Scientist: The surface this minibinder covers lies on a thioredoxin domain-containing protein from Hydrocarboniphaga. It is mostly loops, with a tryptophan and a methionine amid polar and charged residues.

The target sequence is: MALAAMSASAHAVSVGEPAPQLEAQDQSGAWQRLDSFKGKVVYIDFWASWCAPCRRSMPALDRLRTQWSNDLIVVGVNVDSEKPDALAFLKKTPVKFPIVFDPEGSWASRFDAPGMPTGYLIDRDGIVRHVNVGYQPSELSELEDLIKKAVEGRS

The starting binder, 92 residues long, is: QARRRATVRYSAEARGERYEGELEVTRRGRRFRARQVDEPRTRSARAADNPRNEVVLFFQPPGADDDVILALRLRVDADDFTLLEVTLASAQ

The predicted pose of the binder on its target:
Amino acid sequence: MALAAMSASAHAVSVGEPAPQLEAQDQSGAWQRLDSFKGKVVYIDFWASWCAPCRRSMPALDRLRTQWSNDLIVVGVNVDSEKPDALAFLKKTPVKFPIVFDPEGSWASRFDAPGMPTGYLIDRDGIVRHVNVGYQPSELSELEDLIKKAVEGRS
Amino acid sequence: QARRRATVRYSAEARGERYEGELEVTRRGRRFRARQVDEPRTRSARAADNPRNEVVLFFQPPGADDDVILALRLRVDADDFTLLEVTLASAQ
Repeated sequence: MALAAMSASAHAVSVGEPAPQLEAQDQSGAWQRLDSFKGKVVYIDFWASWCAPCRRSMPALDRLRTQWSNDLIVVGVNVDSEKPDALAFLKKTPVKFPIVFDPEGSWASRFDAPGMPTGYLIDRDGIVRHVNVGYQPSELSELEDLIKKAVEGRS
Repeated sequence: QARRRATVRYSAEARGERYEGELEVTRRGRRFRARQVDEPRTRSARAADNPRNEVVLFFQPPGADDDVILALRLRVDADDFTLLEVTLASAQ
């Protein structure tokens, strides 16, 4: 019975669909629940400690979180198999947004992230509005515009 | 009994470059880890469980540009890991 939810078919999350509802503990041990973020724009970033584009995107995401601090929540989902590798990265590259650890792939499976890194922009109603696969600094201004649009409530 | 360790050979082409080698894949419960044979540091990430006993592992091949990341799709059988597909997992 409990395994039925874990055995639910993984299905790549598409723009226009509700984000999967998940909960996990962050780096402080606090529970993070995606459904508790309704009313806020959410950016979910799947990352690994060894992924160079991921290491470049993390400080940029933290600046966006600060810029939109009243309206935007950023959550980093770490997919390292070994948590100490993720913790070593975070010590060298601190961010102020929550990091959830997903070594068994529970979050990654429900989103079926197509690449590394992958980011999901989720509007105030919990609907996915954009999926970023990969990271290039030249695309940061487009992401900022998408965040602004989502924050202003234009769906 | 589910297999806990195997070597998987891969060959893939991405952005005009050929990448090939052997990955040592280990399984501990629901956790999977891939490590390139003869590479001192592991350059892989855990990916999601898929239906039909499939797992996807992300990894960065040795010698590649740092934004070249491949996805290795495996079917997990009781006695072996079967390579199904290797694709570019970094967009661009």

Colleague: Every structure and binding effect we discuss is computed, with none measured in a laboratory. At the start, binder Ala45, Phe58, Gln60 and Ile69 gather around target Trp50, and binder Ala89 makes a backbone hydrogen bond with target Met116.

Scientist: Binder Asp49 grazes target Ser109, and binder Asp66 rests on target Ala52. Does Asp49Glu with Asp66Glu weaken binding?

Colleague: No, the pair strengthens predicted binding, and this mutant becomes the current lead. Glu66 keeps the Ala52 contact and adds a salt bridge to target Arg55, while binder Arg31 takes over from Arg30 against target Glu104. Glutamate's extra reach may help, though neither replacement is isolated.

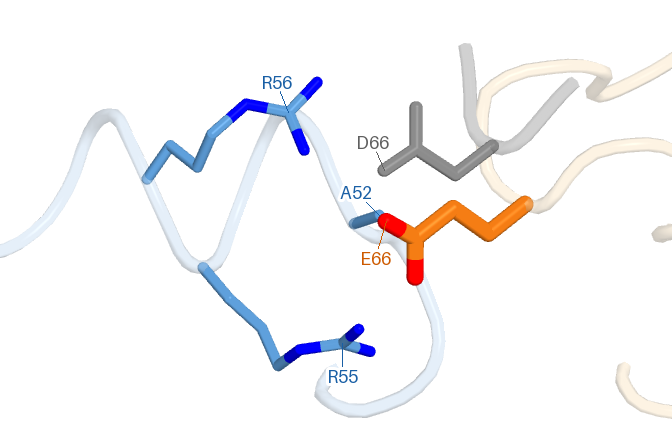
Asp66Glu beside target Ala52, Arg55 and Arg56, with the old side chain gray, the new one orange and target residues blue. Here and below, any dashes link polar atoms that lie close in one sampled model; the text follows the consensus of the predictions, so the two can differ.

Scientist: Binder Gln60 lies against target Trp50, and binder Ser90 skims target Pro53, Met116, Gly134 and Tyr135. Does the Gln60Ile, Ser90Phe mutant still hold on as well?

Colleague: No, it is predicted to hold on far less well, and has no reliable placement on the target. A bulky ring may not fit where serine sits, but losing the glutamine could also matter.

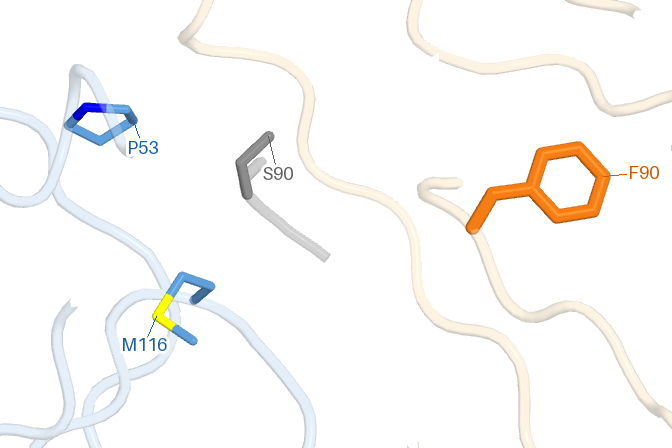
Ser90Phe, overlaid on the earlier design's pose, near target Pro53 and Met116.

Scientist: Do Arg30His and Arg43Glu cost us anything? Binder Arg30 now has no steady partner, and binder Arg43 leans on target Trp50.

Colleague: Yes, much predicted binding is lost. His30 meets target Glu104 and Glu43 still touches Trp50, but binder Arg33 loses a salt bridge to target Glu82. An acid may suit the electron-rich tryptophan ring less than arginine does.

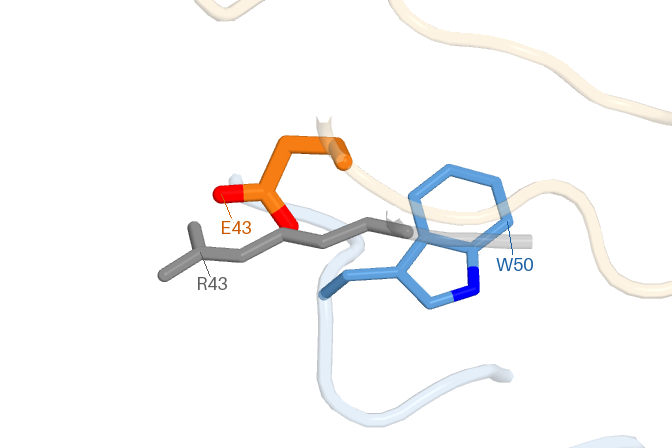
Arg43Glu next to target Trp50.

Scientist: Binder Arg41 pairs with target Asp85, while binder Arg52 pairs with target Asp112 and hydrogen-bonds to Ser9. Does Arg41Lys with Arg52Lys weaken binding?

Colleague: Yes, severely in the prediction, and no dependable bound arrangement emerges. Both charges are preserved, so arginine's reach or its multiple hydrogen-bond donors probably matter at one or both sites.

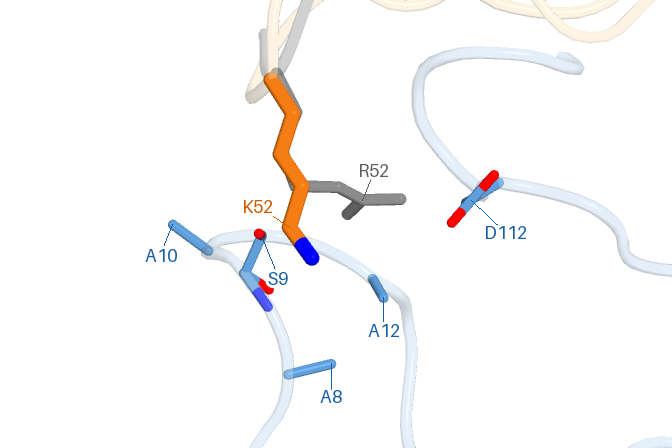
Arg52Lys, overlaid on the earlier design's pose, near target Ser9, Ala10 and Asp112.

Scientist: Binder Val55 sits in a strand, without steady target contact. Does the Val55Ala mutant hold on as well as the current lead?

Colleague: Yes, and it is predicted to hold on even better, so we keep it. Ala55 has no steady contact either, but binder Arg33 and Ser44 gain hydrogen bonds to target Ser81, while binder Arg73 loses a salt bridge to target Asp112. The benefit is presumably indirect, perhaps through how the strands settle.

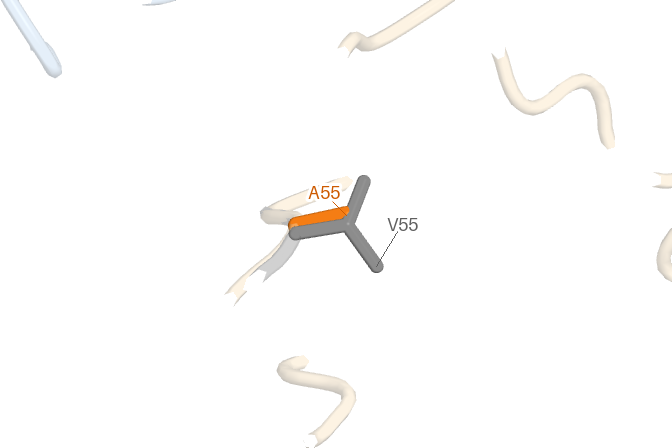
Val55Ala, with no target residue close enough to draw.

Scientist: Binder Gln36 and Leu84 are also strand residues with no steady target partner. Is there a cost to Gln36Ile with Leu84Glu?

Colleague: No, modelled binding improves, and both join the current lead. Neither new residue engages the target. Elsewhere, binder Arg46 gains packing and a salt bridge with target Glu104, and binder Ala48 a backbone hydrogen bond to target Ser109, while some hydrogen bonds to target Trp50 and Ser81 go. The contacts don't explain how the replacements cause this shift.

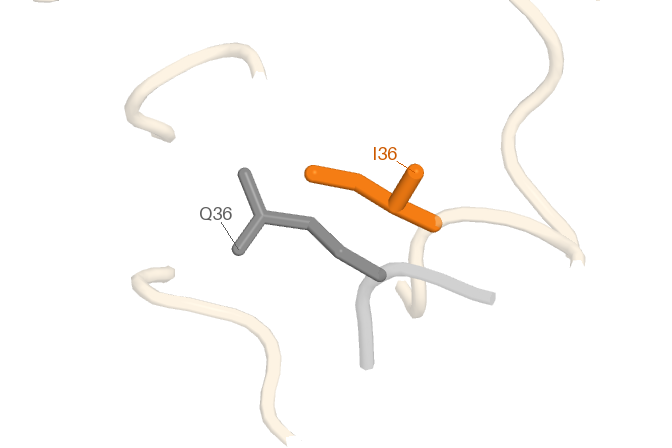
Gln36Ile, with no target residue near enough to show.

Scientist: Do Ala48Asn and Ala91Ile weaken binding? Binder Ala48 has that bond to target Ser109, and binder Ala91 just brushes target Val133.

Colleague: Yes, predicted binding falls sharply. Asn48 retains the backbone bond, Ile91 grazes target Gln136, and binder Ala89 comes off target Gly115. The larger side chains may crowd their loops, but these small contact changes hardly explain such a drop.

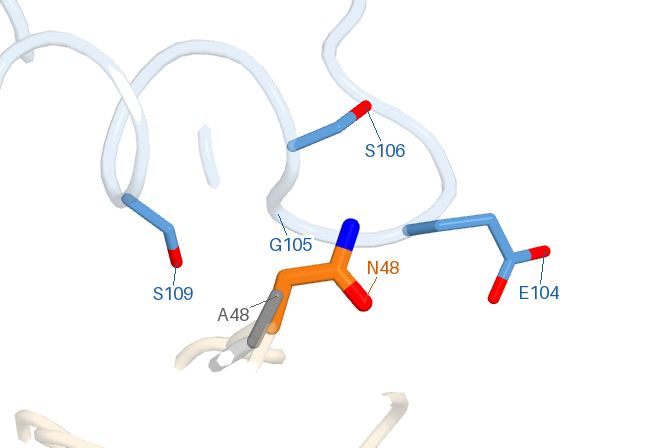
Ala48Asn beside target Glu104, Gly105, Ser106 and Ser109.

Scientist: Binder Pro51 rests on target His11, and binder Glu66 engages target Ala52 and Arg55. Does the Pro51Gly, Glu66Ile mutant keep its hold?

Colleague: No, its computed hold is far weaker. Ile66 touches Ala52 but cannot form the salt bridge. Gly51 only brushes target Ala10, and binder Asn50 loses target Ser109 and Asp112. A missing charge and a more flexible loop could both contribute.

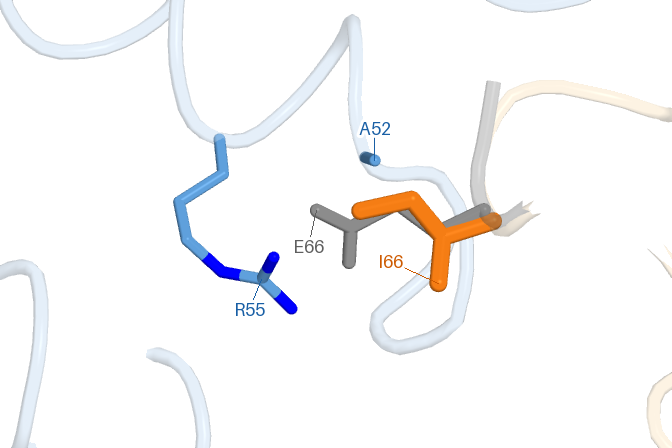
Glu66Ile beside target Ala52 and Arg55.

Scientist: Does Glu66Met with Ile69Gln cost us binding? Binder Glu66 pairs with target Arg55, and binder Ile69 sits against target Trp50 and Cys51.

Colleague: Yes, the predicted cost is large. Met66 touches target Trp50 and Ala52, without the salt bridge. Gln69 keeps Trp50 and trades Cys51 for target Met116, hydrogen-bonding to its backbone. Binder Asn50 and Pro51 also lose contacts. The new interactions apparently cannot repay those given up.

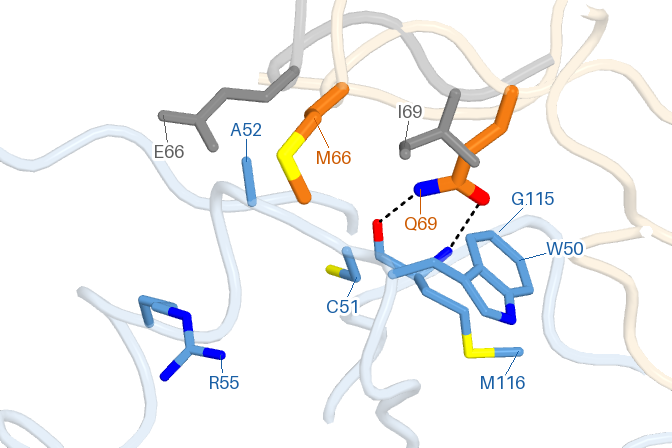
Ile69Gln and Glu66Met among target Trp50, Cys51, Ala52, Arg55 and Met116.

Scientist: Binder Arg43 lies on target Trp50, and binder Ala45 on target Val79. Do Arg43Trp and Ala45Phe weaken binding?

Colleague: Yes, greatly, according to the prediction. Trp43 still meets Trp50, but Phe45 loses Val79 and only skims target Trp50 and Ser81. Binder Arg46 also stops packing against target Glu104. The space at position 45 may be too small for a ring, although the lost arginine could share the blame.

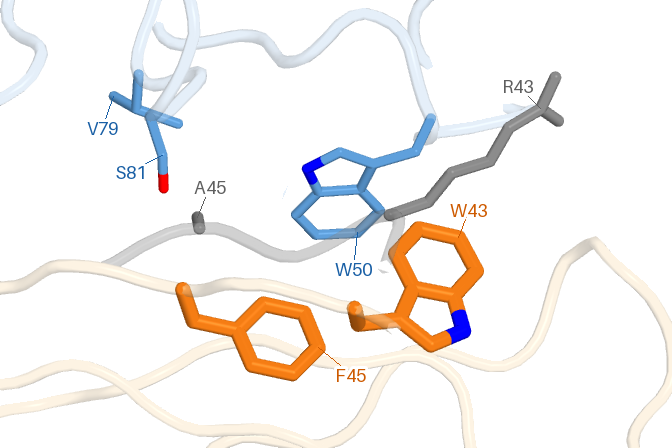
Ala45Phe and Arg43Trp near target Trp50, Val79 and Ser81.

Scientist: Binder Arg46 forms a salt bridge with target Glu104, while binder Ala47 lightly touches target Glu104, Gly105 and Ser109. Does the Arg46Val, Ala47Leu mutant hold on as well?

Colleague: No, it is expected to hold on much less well. Leu47 settles against target Ala108 and Ser109, but Val46 makes only glancing contacts, and binder Ala48, Asn50 and Pro51 each lose an interaction. Added hydrophobic contact seems a poor trade for this loop's polar network.

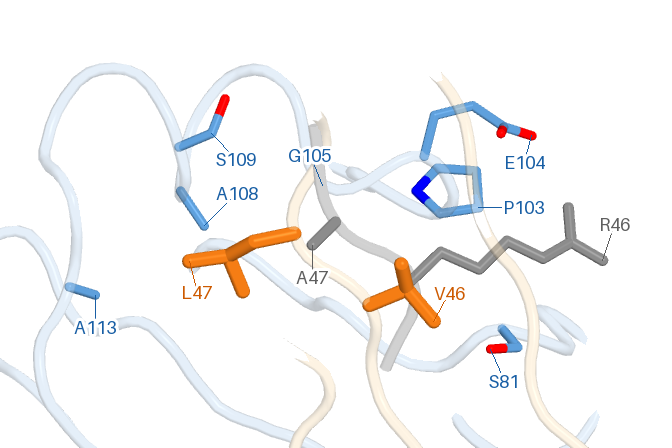
Arg46Val and Ala47Leu near target Glu104, Gly105, Ala108 and Ser109.

Scientist: Does Glu66Asn alone cost anything, given that the glutamate touches target Ala52 and pairs with Arg55?

Colleague: Yes, predicted binding is lost. Asn66 keeps Ala52 but lacks the salt bridge, and binder Pro51 and Ala89 lose packing on target His11 and Gly115. This single replacement suggests that glutamate's charge, length or both are useful here.

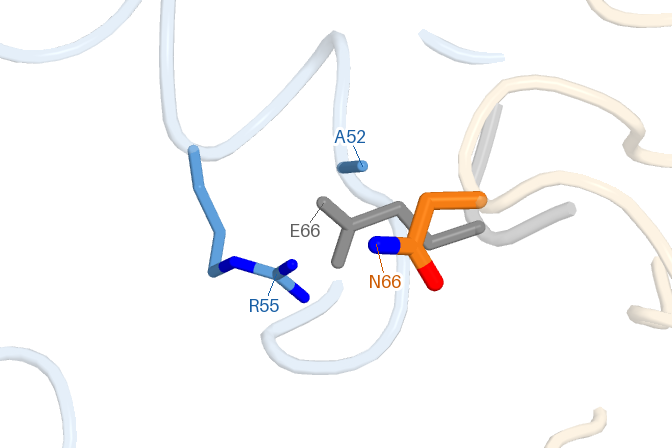
Glu66Asn beside target Ala52 and Arg55.

Scientist: Binder Ser44 grazes target Trp50 and Ser81, and binder Arg46 pairs with target Glu104. Does Ser44Thr with Arg46Glu weaken binding?

Colleague: Yes, modelled binding is far weaker. Thr44 gains a backbone hydrogen bond to Trp50, but Glu46 rests on Ser81 instead of Glu104, and binder Ala48 loses its bond to target Ser109. Repulsion between the two glutamates is a plausible cause.

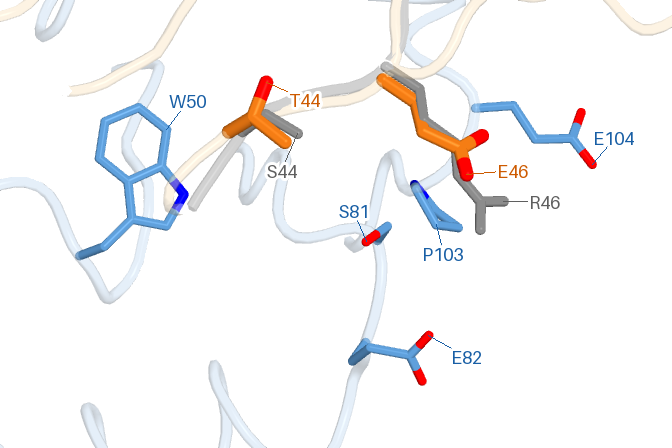
Arg46Glu and Ser44Thr near target Trp50, Ser81, Glu82 and Glu104.

Scientist: Does the Gln60Lys, Ser90Leu mutant hold on as well as the current lead? Binder Gln60 contacts target Trp50, and binder Ser90 just reaches the patch around target Pro53 and Met116.

Colleague: No, its predicted hold is far poorer, with no trustworthy placement to read contacts from. Both mutants that enlarge Ser90 fare badly, which fits crowding, but both also replace Gln60, so the cause stays open.

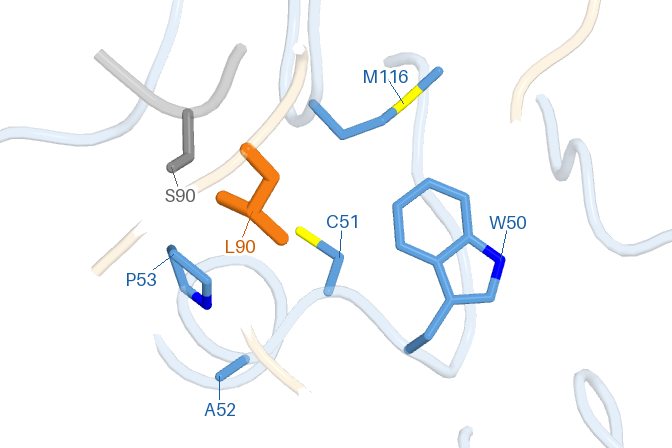
Ser90Leu near target Trp50, Pro53 and Met116.

Scientist: Binder Asp67 makes a salt bridge with target Arg56. Does Asp67Pro cost us anything?

Colleague: Yes, a great deal of computed binding, and the binder's position becomes uncertain. Proline removes the charge and restricts the backbone, either of which might unsettle this loop against the target's helix.

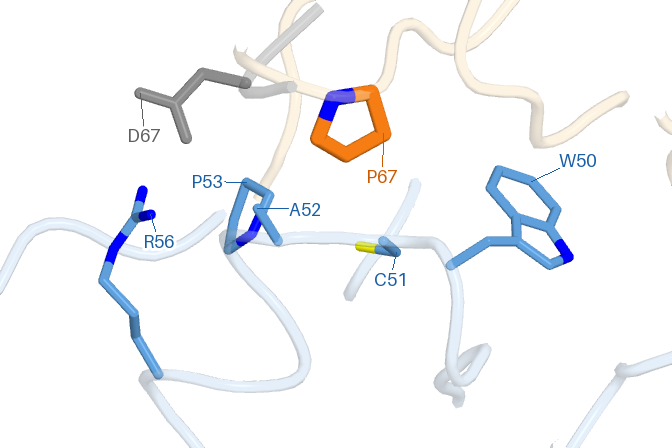
Asp67Pro, overlaid on the earlier design's pose, near target Ala52, Pro53 and Arg56.

Scientist: With binder Arg43 on target Trp50 and binder Asp67 paired with target Arg56, do Arg43Ile and Asp67Asn weaken binding?

Colleague: Yes, by a wide predicted margin. Ile43 still touches Trp50, and Asn67 hydrogen-bonds to Arg56, but binder Ala45 leaves target Val79, and binder Ala48 and Asn50 lose target Ser109. A neutral hydrogen bond may be a poor substitute for the charge pair, though Arg43Ile could matter too.

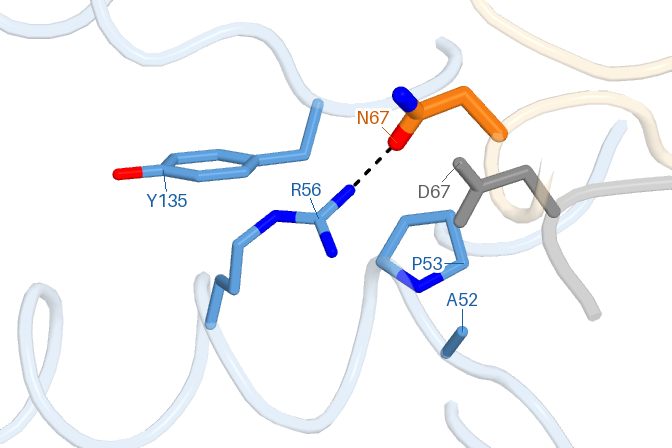
Asp67Asn beside target Ala52, Pro53, Arg56 and Tyr135.

Scientist: Binder Phe58 extends from a strand over target Pro114, Gly115 and Met116, and binder Asp67 pairs with target Arg56. Does the Phe58His, Asp67Glu mutant hold on as well?

Colleague: No, it is predicted to hold on far less well, and no convincing complex emerges. Histidine is smaller and more polar, so it may cover that nonpolar patch poorly. Glutamate keeps the charge but might misplace it.

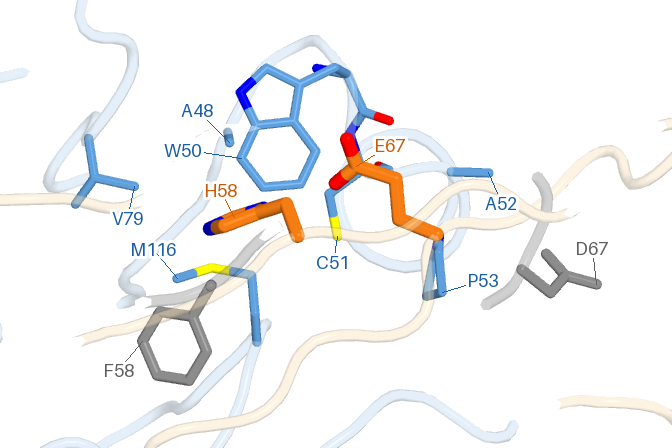
Phe58His and Asp67Glu, overlaid on the earlier design's pose, near target Trp50, Pro53 and Met116.

Scientist: Binder Ala45 touches target Val79, and binder Glu66 contacts target Ala52 and Arg55. Is there a cost to Ala45Glu with Glu66Met?

Colleague: Yes, a large one in predicted binding, with no reliable bound position. Glu45 would probably push a charge against nonpolar Val79, while Met66 cannot form a salt bridge. Their effects can't be separated here.

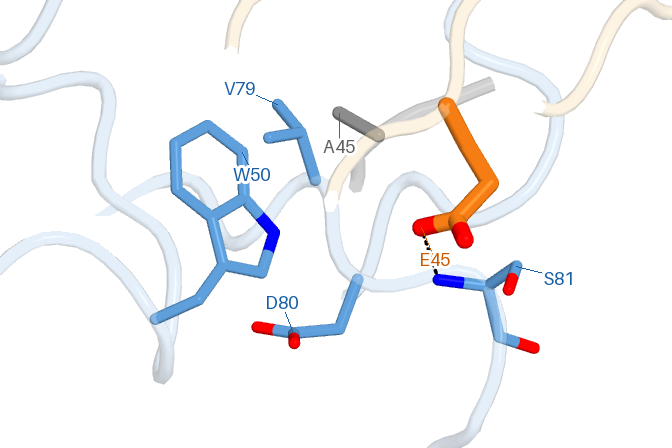
Ala45Glu near target Trp50, Val79, Asp80 and Ser81.

Scientist: Which design comes out best overall?

Colleague: The one carrying Gln36Ile, Asp49Glu, Val55Ala, Asp66Glu and Leu84Glu. It is predicted to bind far better than the start, with a confidently modelled interface.

Its sequence is: QARRRATVRYSAEARGERYEGELEVTRRGRRFRARIVDEPRTRSARAAENPRNEAVLFFQPPGADEDVILALRLRVDADDFTLEEVTLASAQ

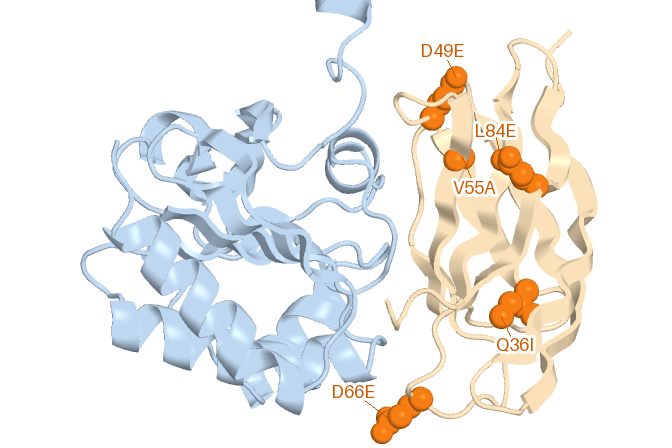
The whole final complex, with the target pale blue, the binder pale orange and side chains that differ from the start as orange spheres.

Scientist: So what does this target want from a binder?

Colleague: The predictions favor a snug center flanked by matched charges. In the center, binder Arg43, Gln60 and Ile69 surround target Trp50, and the binder's small Ala45 fits against target Val79. The binder's aromatic Phe58 covers target Pro114 through Met116, while its Ala89 bonds to that methionine's backbone.

Around this, they favor acids at binder positions 66 and 67, glutamate facing target Arg55 and aspartate facing target Arg56. Binder Arg31 and Arg46 meet target Glu104, binder Arg52 meets target Asp112, and the binder loop from Ala48 to Pro51 lies along target Ser109 and His11. Positions without direct contact count too: alanine at 55 is favored on its own, and Ile36 and Glu84 as a pair.

They disfavor removing or reversing the charges at binder positions 43, 46, 66 and 67, exchanging the paired arginines at 41 and 52 for lysine, putting polar residues at 58 or 69, and adding bulk at 45, 47, 48, 90 or 91. Of these warnings, only those at 66 and 67 have support from single replacements. The rest come from pairs and are less certain.